# Fitting a minibinder to a four-helix bundle

The starting design is a 68-residue helical minibinder that rests its second and fourth helices against a four-helix bundle protein from a Candidatus Saccharibacteria bacterium, possibly one domain of a larger protein. All structures here are modeled, so every effect on binding is a prediction, not a measurement.

Target sequence: MTHKKINRFEDMTVWQDSQELAVSIYNVTKSFPKDELYSLTNQIRRSASSVSANIAEGFGRGTNKDKSHFYRIALGSLFETKNFIYLCSRLGYTDDITTDKTVKDIDGIHKQITAILRYFDNES

Starting binder: MERVLRQLKEIFGPIITDRQVENLLEAMIAFFGAKYLESLTKDELEDAGVNVAEILMPDSPVARFYDQ

Modelled complex:
């Protein structure tokens, strides 16, 4: 079996899962009312795409402090996305199945980013 | 995942605490995925652990131990 080695940010499962979340959000929001295009649709797409973008930035930074900073920003963008998906559900834009799946995916990414941040915090 | 943690404790336990090995495993899962890690031999797990440690904290005990 060929050894897998992480050399680029796109090799990381957390980045890949975050990109899939963003793709999912783009697909889900295609059906939103057109008057949301520059409002809710724009906002949730931006926050969702920011998760993977900040993971990529954290990977590329040179110091532990800079890396941790960008992983924390990614976590913030993830929570913003969760906030908006709950709002989408309450407005009737997403059904319960879609909402629950999206929240489950978000919670998985939350665990992954927290694991990375915990590693920084517990080195002694 | 029980086997993976046990083998990682064998590999890295001389360098870092058991708690630190557990944290390293969780970070490894975030990088590689649990399914992939379960498929690895002990030697491959060592390589994966060093890879993650070097990426996250190049000045950590694990990264420095394996530094050339």
């Amino acid at each position: 079996m060929t050894h897998k080695k992480i050399n680029r940010f796109e090799d990381m499962t957390v980045w890949q899962d975050s990109q899939e979340l963003a793709v999912s959000i783009y697909n889900v929001t295609k059906s939103f009312p057109k008057d949301e295009l520059y409002s809710l649709t724009n906002q949730i797409r931006r926050s969702a795409s920011s998760v993977s973008a900040n993971i990529a930035e954290g990977f590329g930074r040179g110091t532990n402090k800079d890396k941790s900073h960008f992983y924390r920003i990614a976590l913030g963008s993830l929570f913003e996305t969760k906030n908006f998906i709950y709002l989408c559900s309450r407005l009737g834009y997403t059904d319960d199945i879609t909402t629950d799946k999206t929240v489950k995916d978000i919670d998985g990414i939350h665990k992954q980013i927290t694991a990375i941040l915990r590693y920084f915090d517990n080195e002694s | 995942m029980e086997r993976v943690l046990r083998q990682l404790k064998e590999i890295f336990g001389p360098i870092i605490t058991d708690r630190q090995v557990e944290n390293l495993l969780e970070a490894m899962i975030a990088f590689f995925g649990a399914k992939y890690l379960e498929s690895l031999t002990k030697d491959e797990l060592e390589d994966a652990g060093v890879n993650v440690a070097e990426i996250l904290m190049p000045d950590s005990p694990v990264a420095r131990f394996y530094d050339q």

The binder's helix 2 runs along the target's C-terminal helix and hydrogen-bonds to the target's T13 and V14. Its helices 3 and 4 meet the target's N-terminal loop, from H3 to I6, and helix 4 also reaches the target's F59, Y119 and F120. Each step mutates the current lead, the best design so far, and is compared with it.

## The rim of the interface

In the binder's helix 2, V21 has no lasting target contact and E26 only grazes the target's A115. Do V21T and E26D together leave predicted affinity intact?

Predicted affinity actually increases, and this pair is carried forward. T21 stays clear of the target, while D26 forms a salt bridge with the target's R118. The shorter acid may position its charge better, though this step cannot separate the two mutations.

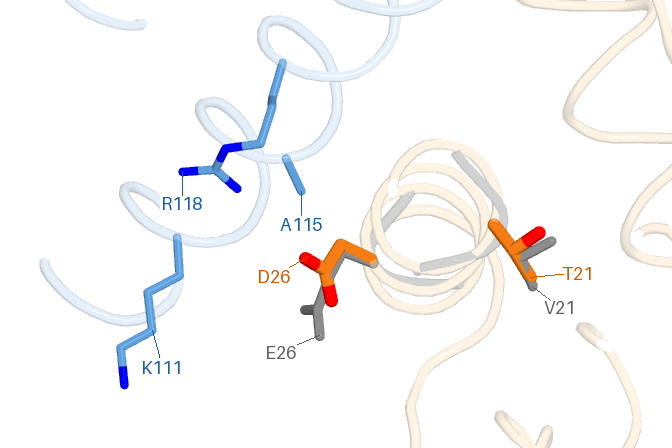
E26D, made with V21T, near the target's K111, A115 and R118, with the old side chain gray, the new one orange and target residues blue. In every panel, a dashed line is a polar contact in that particular model; the text follows the consensus of the predictions, so the two can differ.

The binder's D47, in helix 4, rests against the target's H3. Does D47N weaken the modeled interaction?

Yes, it does, and D47 stays. N47 hydrogen-bonds to the target's T2 instead. A bond to a chain end that is probably mobile may not repay the lost charge and histidine contact.

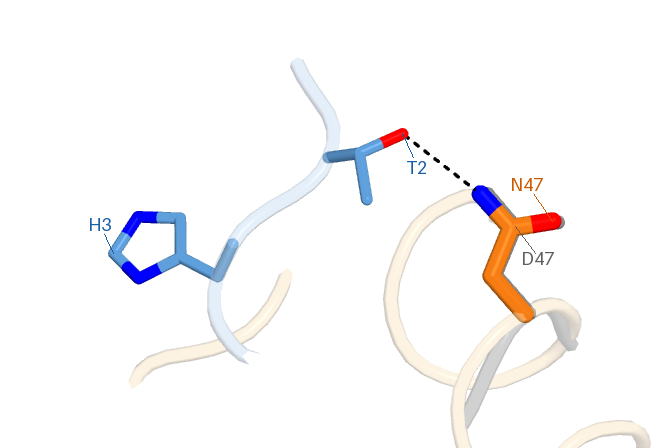
D47N beside the target's T2 and H3.

The binder's M57, in the loop after helix 4, lies against the target's N64, Y119, F120 and E123. Is predicted binding stronger or weaker with M57E?

Neither; it is about equal, and the lead keeps M57. E57 touches only the target's E123, bringing like charges together. The contacts do not explain why this costs so little.

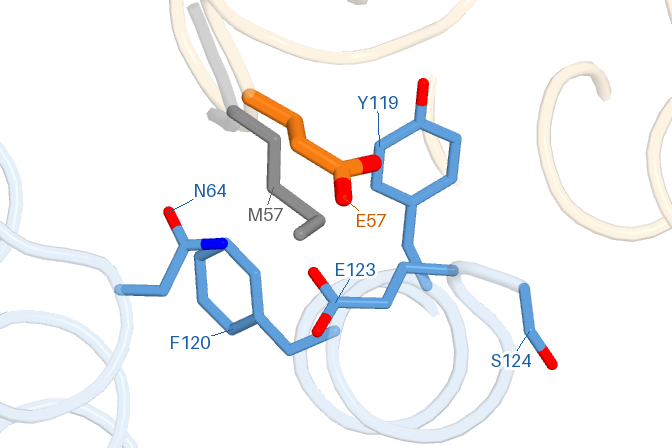
M57E with the target's N64, Y119, F120, E123 and S124.

The binder's N23, in helix 2, touches the target's R118 and N122. Its Y36, in helix 3, leans on the target's H3 and K4 and hydrogen-bonds to the K4 backbone. Do N23Q and Y36K preserve predicted affinity?

No, it drops sharply, and the pair is discarded. No reliable bound arrangement emerges. The longer amide may fit poorly, or the new lysine may be repelled by the target's lysine-rich loop.

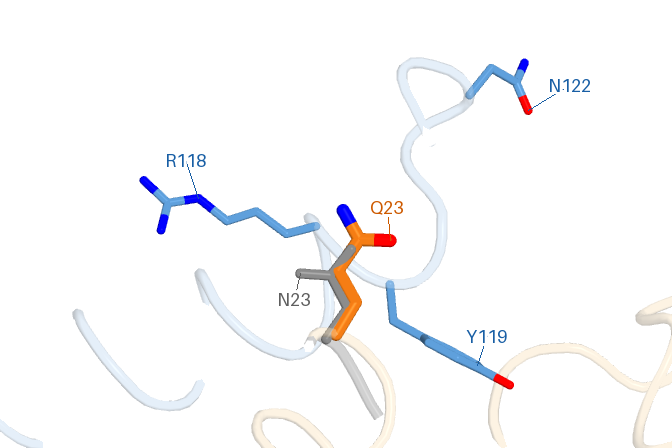
N23Q, made with Y36K, near the target's R118, Y119 and N122.

The binder's V4, in helix 1, makes no steady contact with the target. Does V4P weaken the predicted interaction?

No, it is essentially unaffected, and V4 stays. P4 also remains away from the target. Proline often disrupts helices, but it is probably tolerated this close to the start of one.

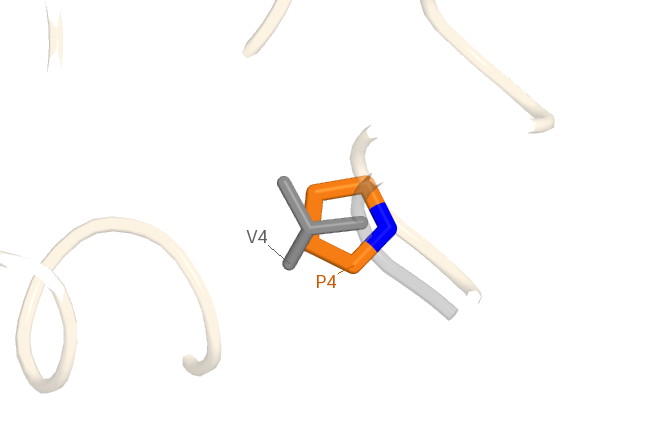
V4P, with no target residue close enough to draw.

## The hydrophobic center

The binder's L56, in helix 4, nestles against the target's I116, Y119 and F120. Which word fits the L56F variant's predicted binding, stronger or weaker?

Much weaker, so L56 stays. The complex no longer settles into a convincing arrangement. The patch is hydrophobic, but a rigid ring probably needs more room than it offers.

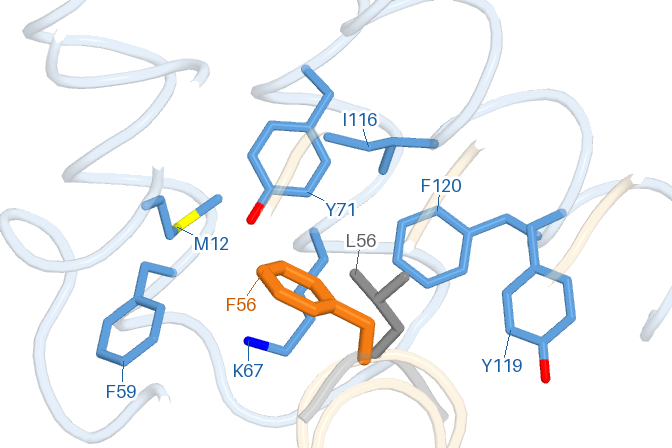
L56F among the target's M12, F59, K67, Y71, I116, Y119 and F120.

The binder's L24, in helix 2, shares the target's Y119 with L56. Do L24F and L56I leave predicted affinity intact?

No, it drops, and both leucines stay. F24 still meets Y119, and I56 keeps Y119 and F120 but loses the target's I116. The binder's N23 also parts from the target's N122. Leucine's shape may suit position 56 best, though the added bulk at 24 could be responsible.

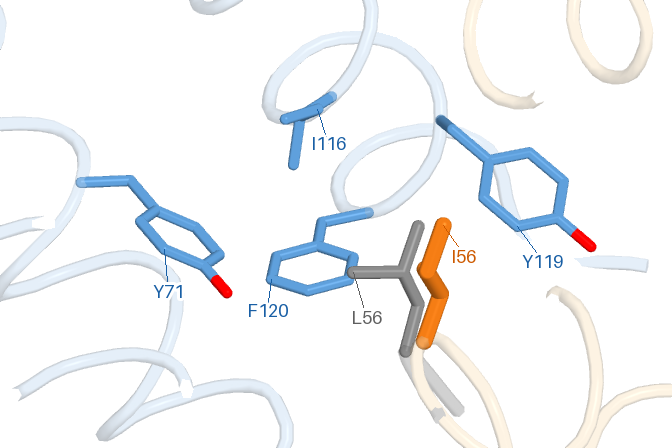
L56I, made with L24F, beside the target's Y71, I116, Y119 and F120.

The binder's F31, in helix 2, sits against the target's I6, M12 and I116, while its backbone hydrogen-bonds to the target's T13. Does F31W weaken the modeled interaction?

Yes, severely, and F31 stays. The variant has no dependable placement on the target. The larger ring likely overfills the site and may pull the backbone away from T13.

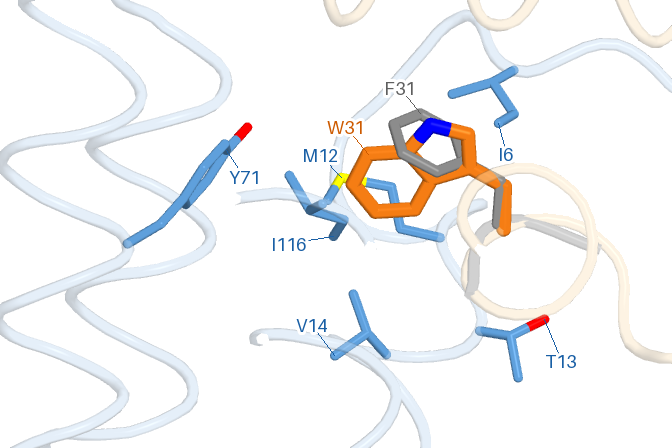
F31W among the target's I6, M12, T13, V14, Y71 and I116.

## Around the target's T13 and R118

The binder's K35, in helix 3, has no persistent target contact. Is binding expected to be stronger or weaker with K35A?

Much stronger, and this variant becomes the current lead. A35 makes no steady contact either, so contacts do not explain the gain. Alanine may stabilize the short helix, or removing a positive charge may ease the approach to the target's basic N-terminal loop.

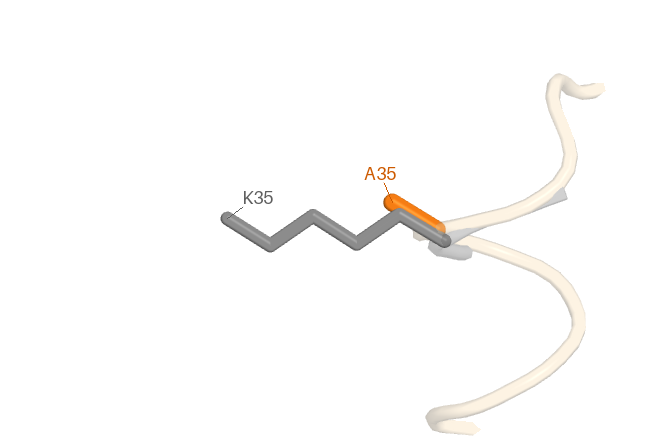
K35A, with no target residue near enough to show.

The binder's D26 forms a salt bridge with the target's R118. Does D26E, restoring the original residue, leave predicted affinity intact?

No, it falls steeply, and D26 stays. E26 loses the bridge and merely brushes the target's A115. Elsewhere, the binder's Q20 meets the target's E123 and the binder's D59 hydrogen-bonds to the target's N64, without making up the loss. This reversal isolates position 26: the charge is unchanged, so side-chain length appears decisive.

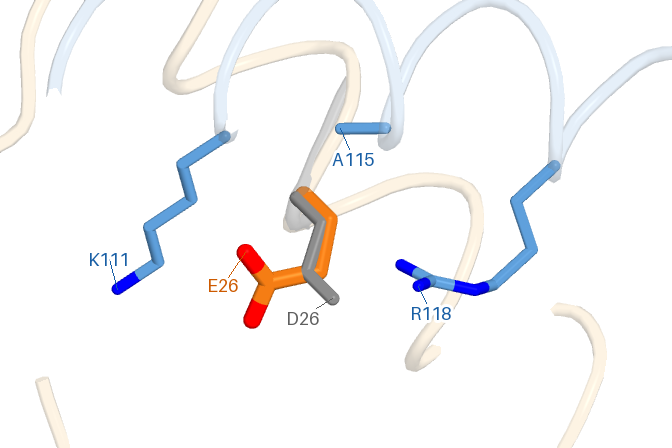
D26E near the target's K111, A115 and R118.

The binder's G33, in the loop after helix 2, hydrogen-bonds through its backbone to the target's T13. Its S60, in the loop after helix 4, skims the target's Y119 and E123. Do G33A and S60H weaken the predicted interaction?

Yes, greatly, and neither is kept. The binder's position becomes uncertain. The turn may need glycine's backbone freedom, or histidine may crowd the target.

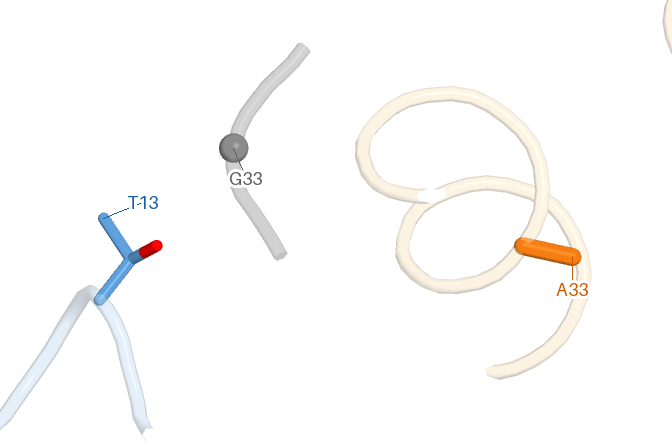
G33A, made with S60H, near the target's T13, with the variant laid onto the earlier design's pose.

## The target's N-terminal loop and C-terminal helix

The binder's I55, in helix 4, contacts the target's I6 and F59. Does I55Q make predicted binding stronger or weaker?

Far weaker, so I55 stays. Q55 still touches F59 and hydrogen-bonds to the I6 backbone. That bond probably cannot compensate for placing a polar amide between hydrophobic side chains.

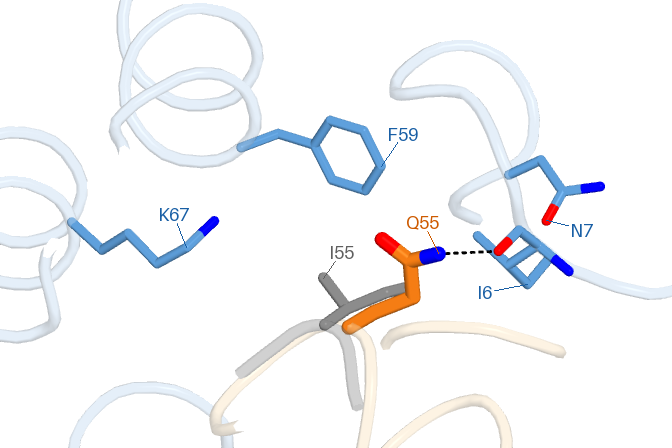
I55Q with the target's I6, N7, F59 and K67.

The binder's F32, in helix 2, lies on the target's K4 and I6, and its backbone bonds to the target's T13. Its N51, in helix 4, touches the target's K5 and I6 and hydrogen-bonds to the I6 backbone. Does predicted affinity survive F32W with N51F?

No, it drops sharply, and both are set aside. No trustworthy complex emerges. Either enlargement could crowd the target's loop, and phenylalanine cannot make asparagine's side-chain hydrogen bond.

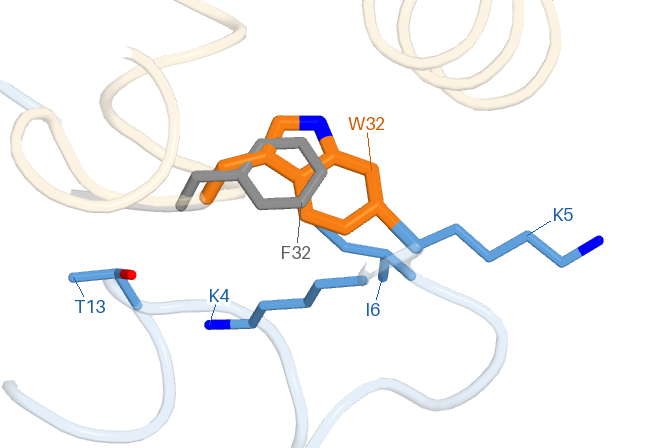
F32W, made with N51F, beside the target's K4, K5, I6 and T13.

The binder's L24 contacts the target's Y119, while its N51 holds the target's K5 and I6. Do L24N and N51Y weaken the modeled interaction?

Yes, by a wide margin, and the lead is unchanged. The binding arrangement is unresolved. Both variants with a ring at 51 fare poorly, but each carries another mutation, and here losing leucine's hydrophobic contact could also explain it.

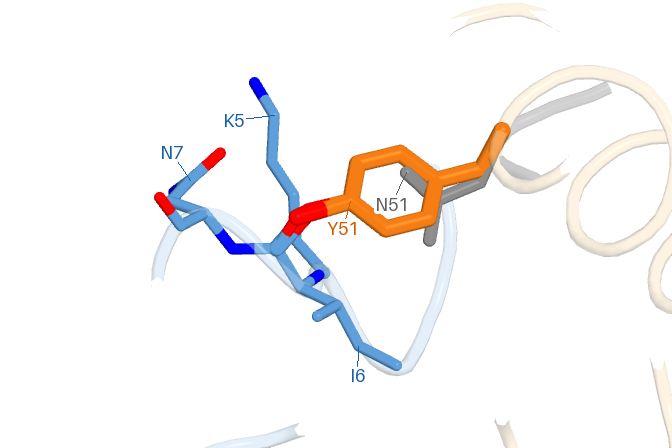
N51Y, made with L24N, beside the target's K5, I6 and N7.

The binder's F32 covers the target's K4 and I6. Is predicted binding stronger or weaker with F32T alone?

Much weaker, and F32 stays. The model cannot place this variant with confidence. Small, polar threonine probably cannot replace the ring's broad contact with the loop.

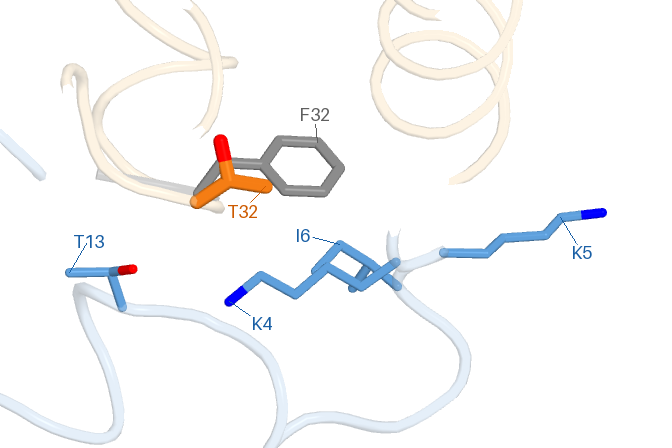
F32T near the target's K4, K5, I6 and T13.

The binder's N23 touches the target's R118 and N122, and its M57 touches the target's N64, Y119, F120 and E123. Do N23Q and M57R leave predicted affinity intact?

No, it falls sharply, and neither is kept. Q23 only grazes R118 and Y119, while R57 retains just Y119 and F120. The binder's A27 loses Y119, and its D59 gains a hydrogen bond to N64. N23Q is a suspect, since it appears in two poor variants and position 57 tolerates glutamate, but it is never tested alone.

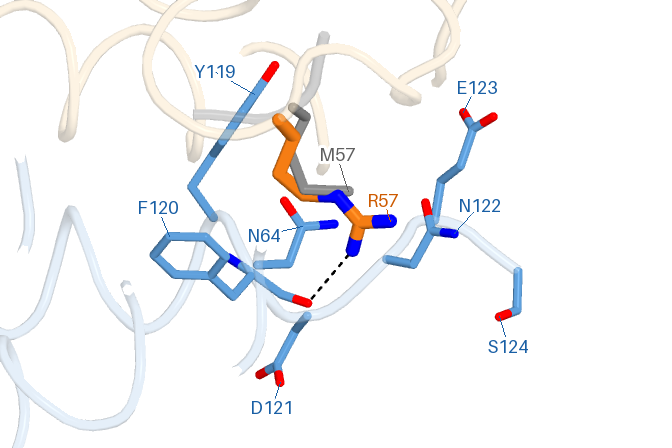
M57R, made with N23Q, near the target's N64 and Y119 through S124.

The binder's F32 meets the target's K4 and I6 with its ring and T13 with its backbone. Does F32M weaken the predicted interaction?

Yes, greatly, and F32 stays. M32 keeps I6 but loses K4 and the T13 bond. The binder's L56 also leaves the target's I116, although the binder's D59 bonds to the target's N64. Hydrophobicity alone seems insufficient here; phenylalanine's size and flat shape probably matter too.

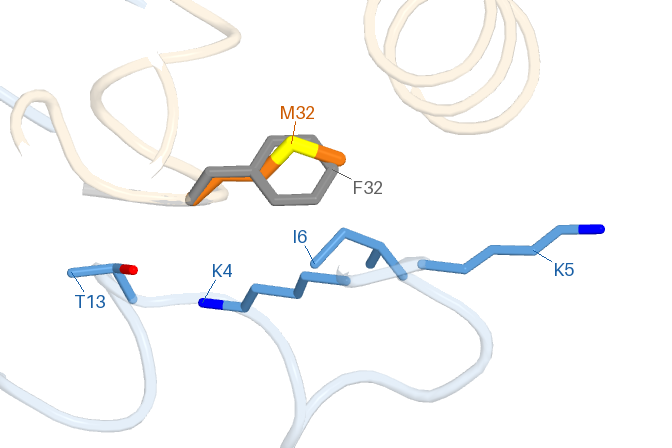
F32M near the target's K4, K5, I6 and T13.

## What this target wants

The best design carries V21T, E26D and K35A. It is predicted to bind far better than the start, with a confidently modeled interface.

Final binder: MERVLRQLKEIFGPIITDRQTENLLDAMIAFFGAAYLESLTKDELEDAGVNVAEILMPDSPVARFYDQ

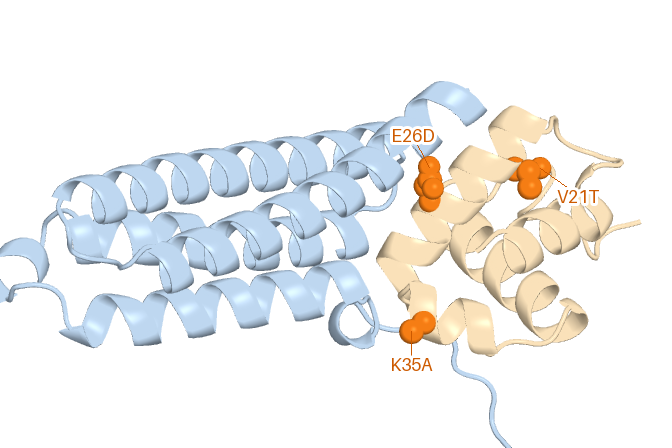
The final complex, with the target pale blue, the binder pale orange and side chains that differ from the start as orange spheres.

The predictions favor a closely fitted hydrophobic center. On the binder, that means phenylalanine at 31 against the target's I6, M12 and I116, phenylalanine at 32 over K4 and I6, isoleucine at 55 against I6 and F59, and leucine at 56 against I116, Y119 and F120.

Around this center, they favor aspartate at binder position 26 to pair with the target's R118, aspartate over asparagine at 47, and alanine over lysine at 35. The binder's N23, L24, G33, Y36 and N51 are worth retaining, though they are only ever changed in pairs. Binder positions 4 and 57 show some tolerance.

The predictions argue against larger rings at 31 or 56, smaller or more flexible side chains at 32, a longer acid at 26, and trading hydrophobic contact for a hydrogen bond at 55.